The antibody Fv in this design run covers a mixed surface on a DUF4325 domain-containing protein from the Parcubacteria group. The patch takes in strands, a stretch of helix and several loops, including the C-terminal tail, with hydrophobic side chains scattered among charged ones. Every structure and every outcome described here is computed rather than measured.

The target: MGKTFIFNKERRGFYERMFRGINFLNFMIIELKKFGLTLTSRDDGREALAAFKPSLNNVSEHETIEIHFSGVNTFSPSWGDEFITPLFQIFGERLILVDMNNLSVQATINLLERIHKIKFNVA

The starting design: VH: QVQLQQSDAELVKPGASVKISCKASGYTFTSHLLHWVKQKPEQGLEWIGYIYPRNGKTKYNEKFKGKATLTADKSSSTAYMQLNSLTSEDSAVYFCKMSGHAYWGQGTTLTVSS VL: DIVMTQSQKFMSTSLGNRVSVTCKASQNVMGFLAWFQQKPGQSPKTLIYSASKRYSGVPDRFTGSGSGTDFTLTINNVQSEDLAEYFCQQSLFFPYTFGGGTKLEIK

Numbering is sequential along each chain, not a standard antibody scheme. Antibody residues carry VH or VL, and residues without a prefix belong to the target. Each candidate is built on the baseline, the best design so far, and compared with it.

## Candidate 1: Two CDR3 loops

Q: How does VH S99K with VL L92P/F93I fare against the baseline?

A: It is predicted to fare worse, so the baseline stays. VH K99 gains packing on E93. VL P92 keeps its contact with F88 and its backbone hydrogen bond to K119 but loses I118, while VL I93 only grazes K117, where phenylalanine packs. Thinner coverage of the tail may be the cost, although the three changes cannot be separated.

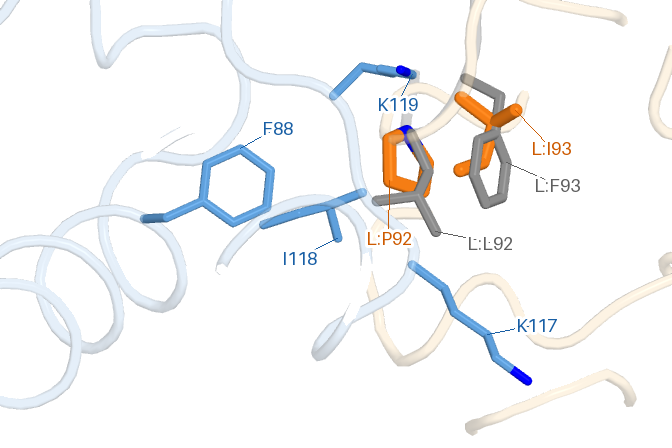
VL L92P/F93I near F88, K117, I118 and K119, with old side chains in gray, new ones in orange and target residues in blue. Dashes in these pictures mark polar contacts in a single prediction; the description keeps to bonds found in a majority of the models.

## Candidate 2: A proline and two tryptophans

Q: Would VH S31P with VL Y55W/S56W loosen the antibody's grip?

A: No, the predicted grip is about the same, and the baseline stays. VH P31 preserves serine's packing on F27 and its backbone hydrogen bond to T64. Neither tryptophan settles on the target, so both positions lose their contacts with E61. New hydrogen bonds from VH H35 to E93 and VH Y50 to N121 may compensate, or those E61 contacts may matter little.

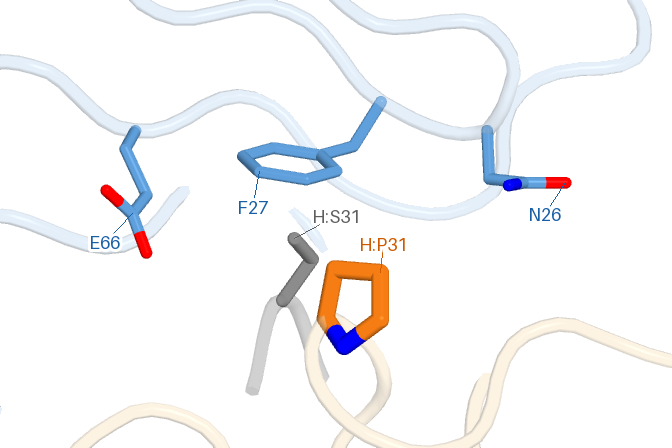
VH S31P beside N26, F27 and E66.

## Candidate 3: A hydroxyl in CDR-H2

Q: What does VH Y52F do to complex formation?

A: It is predicted to have little effect, and the change is not kept. Removing the hydroxyl removes a hydrogen bond to E66, and packing on that residue goes too. The ring still lies against I96 and A123, which suggests that hydrophobic contact is this position's more useful job.

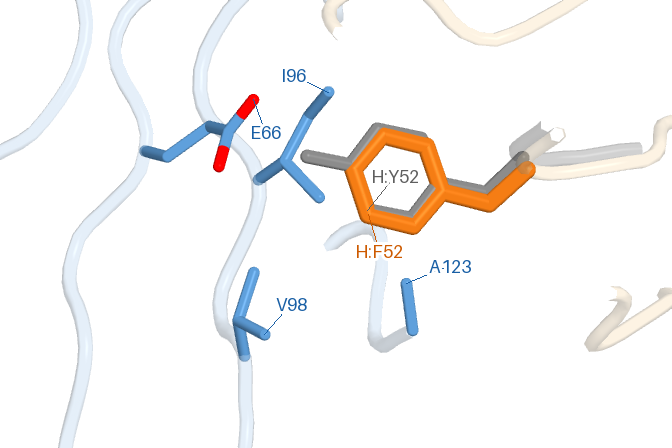
VH Y52F with E66, I96, V98 and A123.

## Candidate 4: Three conservative swaps

Q: How does VH K57R with VL Y55F/F93Y compare with the baseline?

A: It fares about equally in the prediction, so the baseline stands. VH R57 rests on A123 just as lysine does. VL F55 keeps E61 and adds H62, and VL Y93 adds a hydrogen bond to the backbone of K117 while still packing on it. The extra contacts bring no clear benefit.

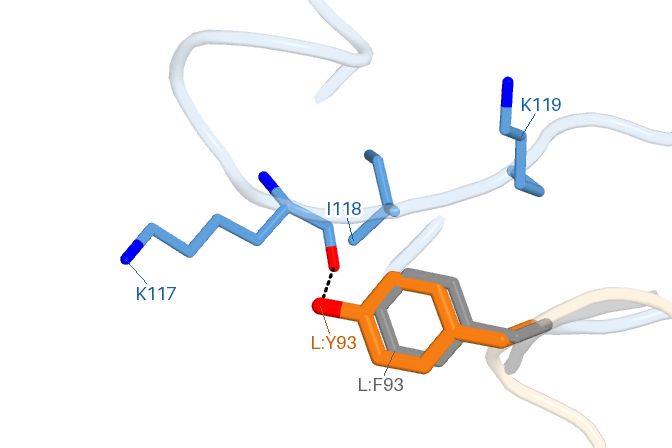
VL F93Y beside K117, I118 and K119.

## Candidate 5: CDR-H1, CDR-H3 and CDR-L3

Q: Would VH L33F/G100R with VL F93Y lose grip on the target?

A: Yes, the predicted grip is far weaker, and the candidate is dropped. No reliable bound arrangement emerges, so there are no new contacts to read. In the baseline, VH L33 packs on I96 and N121, and VH G100 just brushes E93 and R94. Because VL F93Y is tolerated in candidate 4, suspicion falls on the VH changes, alone or together.

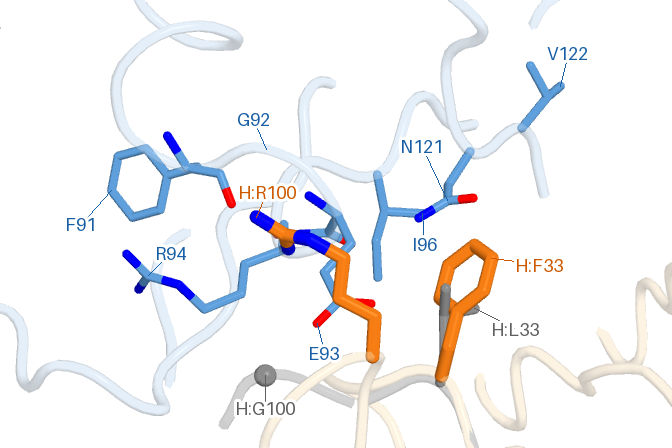
VH L33F/G100R laid onto the earlier design's pose, with F91, G92, E93, R94, I96, N121 and V122.

## Candidate 6: An amide in CDR-L1

Q: What is the effect of VL M30Q on complex formation?

A: Complex formation is predicted to be favoured, and this becomes the baseline. Methionine makes only glancing contact with H116 and I118. Glutamine is similar in length but ends in an amide, which hydrogen-bonds to the backbone of H116. VL F32 also gains packing on Q89. This single change earns the credit, probably by giving an exposed backbone group a polar partner.

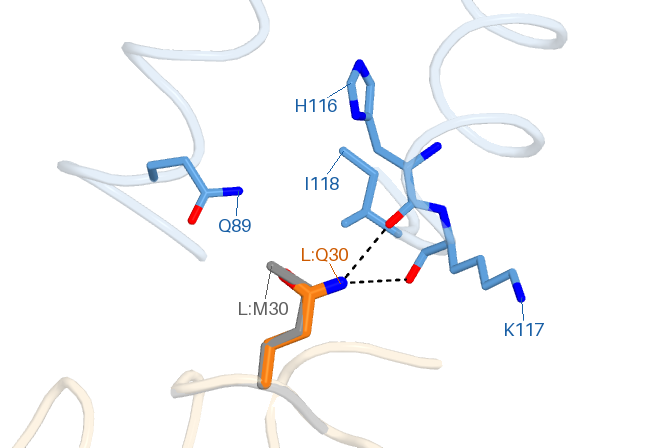
VL M30Q with Q89, H116, K117 and I118.

## Candidate 7: A proline, an acid and a ring

Q: How does VH S31P/S99D with VL L92F fare?

A: It is predicted to fare far worse and is not kept. The model cannot place the antibody with any certainty, so contacts offer no explanation. VH S31P is tolerated in candidate 2, making the other changes likelier suspects. VH D99 could bring negative charge near E93, and VL F92 could crowd the spot where leucine meets F88 and I118.

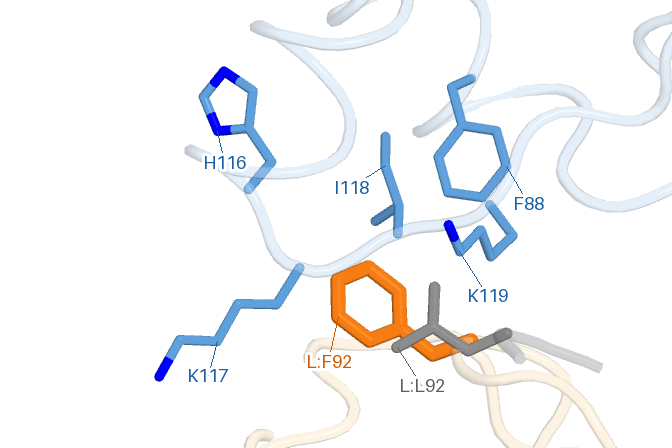
VL L92F among F88, H116, K117, I118 and K119.

## Candidate 8: Lysine to arginine

Q: Would VH K57R alone weaken the grip?

A: No, the modelled grip is about unchanged, and the baseline stays. Either side chain packs on A123, and arginine's guanidinium group finds no new partner. Elsewhere, VH H32 gains E63, while VH T28 and VH S31 slip off F27 and VL F93 off I118, with little net effect.

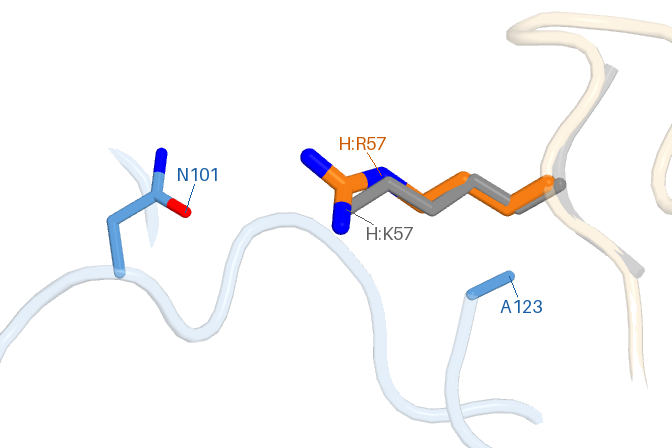
VH K57R near N101 and A123.

## Candidate 9: Three polar side chains

Q: How does VH S31H with VL F93Q/F94S affect complex formation?

A: The prediction favours it, and all three changes enter the baseline. VH H31 keeps serine's contacts with F27 and T64, and adds a hydrogen bond to E63 and a backbone-to-backbone one with T64. VL Q93 packs on K119 in place of K117 and I118. VL S94 gives up phenylalanine's packing on K119, F120 and N121.

Histidine's extra bonds are a plausible source of the gain, but polar residues may also suit the lysine-rich tail. Nothing here isolates either effect.

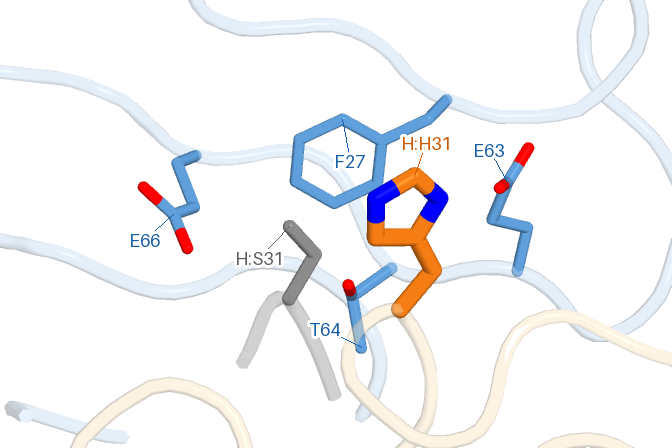
VH S31H with F27, E63, T64 and E66.

## Candidate 10: Leucine to valine

Q: How does VL L92V measure up to the baseline?

A: The two are predicted to fare about equally, so leucine stays. The shorter valine keeps I118 but no longer reaches F88. Its backbone hydrogen-bonds to K119, a bond missing from the current baseline, and VL Q93 gains one to the backbone of K117. These may offset the lost packing.

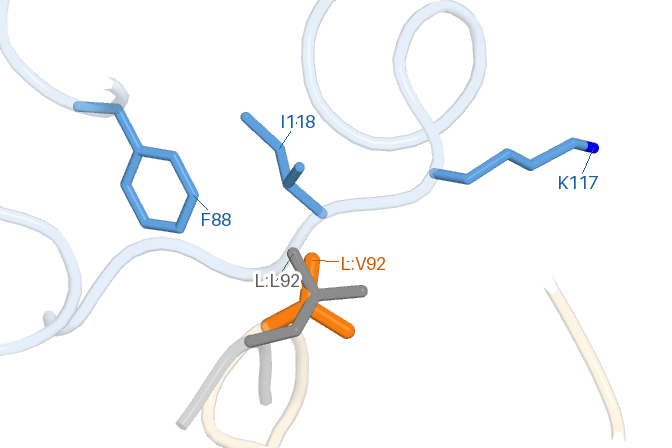
VL L92V beside F88, K117 and I118.

## Candidate 11: An aspartate in CDR-L3

Q: Would VL Y96D cost the antibody some grip?

A: Yes, its grip is predicted to loosen, and tyrosine stays. Tyrosine hydrogen-bonds to N121, whereas aspartate makes no lasting contact. It is probably too short, and its charge is a poor match for nearby E93. VH H35 also loses its hydrogen bond to E93, and gains elsewhere, such as VH L33 packing on N121, do not make up the difference.

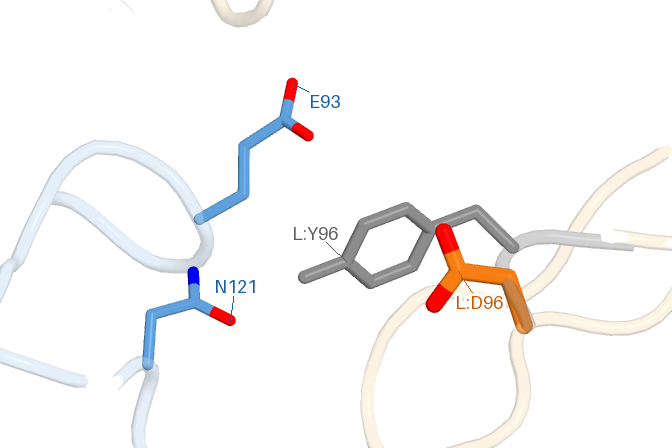
VL Y96D with E93 and N121.

## Candidate 12: A valine in CDR-L1

Q: What does VL F32V mean for complex formation?

A: It is predicted to be strongly disfavoured, so the baseline stays. Phenylalanine lies across F88, Q89 and G92, while valine hardly reaches F88. The other side of the interface shifts too, with VH R54 losing its salt bridge to E66. A short, branched side chain apparently cannot span the gap to the helix.

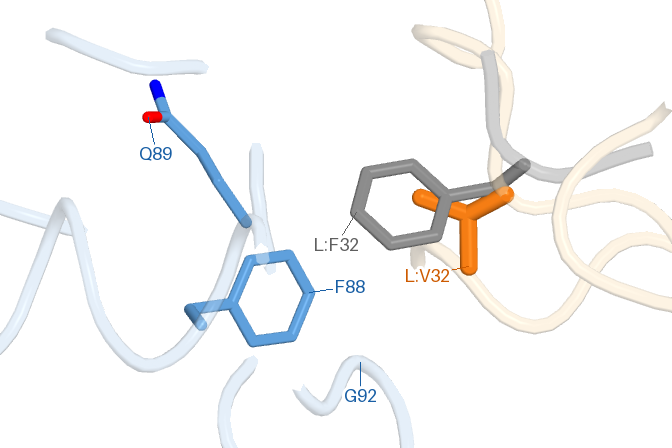
VL F32V facing F88, Q89 and G92.

## Candidate 13: CDR-H2, CDR-L1 and CDR-L3

Q: How does VH Y52F with VL F32Q/S94H fare against the baseline?

A: It is predicted to fare better and becomes the new baseline. VH F52 gives up hydrogen bonds to T64 and E66 and packing on T64, but still packs on E66, I96 and A123. VL Q32 loses Q89 and G92 yet, unlike valine, stays against F88, so reach may matter more than aromaticity. VL H94 packs on K119 and N121 and hydrogen-bonds to N121, where serine has no stable contact.

VH Y52F alone is neutral in candidate 3, which points toward the VL changes. Histidine's new contacts are an appealing explanation, though it is never tested alone.

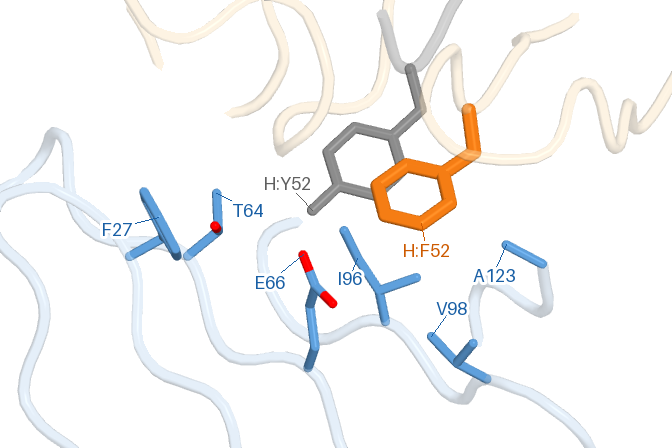
VH Y52F with F27, T64, E66, I96, V98 and A123.

## Candidate 14: Moving a positive charge

Q: Would VH R54N/G100R with VL Y49F loosen the grip?

A: No, the predicted grip holds about steady, and the baseline stays. VH N54 loses the salt bridge to E66. VH R100 packs on E93 and R94 and forms a salt bridge with E93, but sits close to the like charge of R94. VL F49, in the framework, packs on E61 as tyrosine does. The gains and losses may cancel. Arginine evidently can fit here, which shifts suspicion in candidate 5 toward VH L33F.

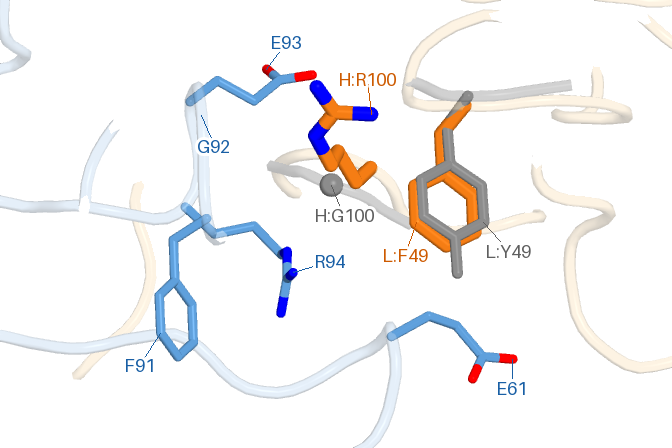
VH G100R and VL Y49F with E61, F91, G92, E93 and R94.

## What this target wants

The best design is candidate 13, which is predicted to bind far better than the start, with a confidently modelled interface. It carries VH S31H/Y52F and VL M30Q/F32Q/F93Q/F94H.

Its sequence: VH: QVQLQQSDAELVKPGASVKISCKASGYTFTHHLLHWVKQKPEQGLEWIGYIFPRNGKTKYNEKFKGKATLTADKSSSTAYMQLNSLTSEDSAVYFCKMSGHAYWGQGTTLTVSS VL: DIVMTQSQKFMSTSLGNRVSVTCKASQNVQGQLAWFQQKPGQSPKTLIYSASKRYSGVPDRFTGSGSGTDFTLTINNVQSEDLAEYFCQQSLQHPYTFGGGTKLEIK

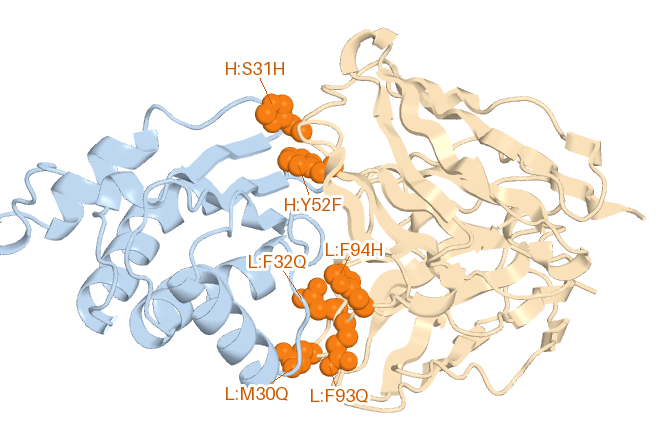
The whole final complex, with the target in pale blue, the binder in pale orange and side chains that differ from the start as orange spheres.

On the VL side, the predictions favour side chains with reach and polar tips. VL Q30 bonds to the backbone of H116, and VL Q93 to that of K117. VL H94 and VL Y96 both hydrogen-bond to N121. Position VL 32 appears to need enough length to pack on F88, which phenylalanine and glutamine supply. At VL 92, leucine or valine covers I118.

On the VH side, they favour hydrophobic packing around I96, from VH L33 and an aromatic ring at VH 52, whose hydroxyl is optional. VH H31 rests on F27 and hydrogen-bonds to T64 and E66. There is more freedom at VH 57 and in the VL residues facing E61, and the VH R54 salt bridge can be traded in at least one combination.

The clearest things to avoid, by prediction, are valine at VL 32 and aspartate at VL 96. Phenylalanine at VH 33, proline or phenylalanine at VL 92, isoleucine at VL 93 and a charge at VH 99 also deserve caution, although each appears only alongside other changes.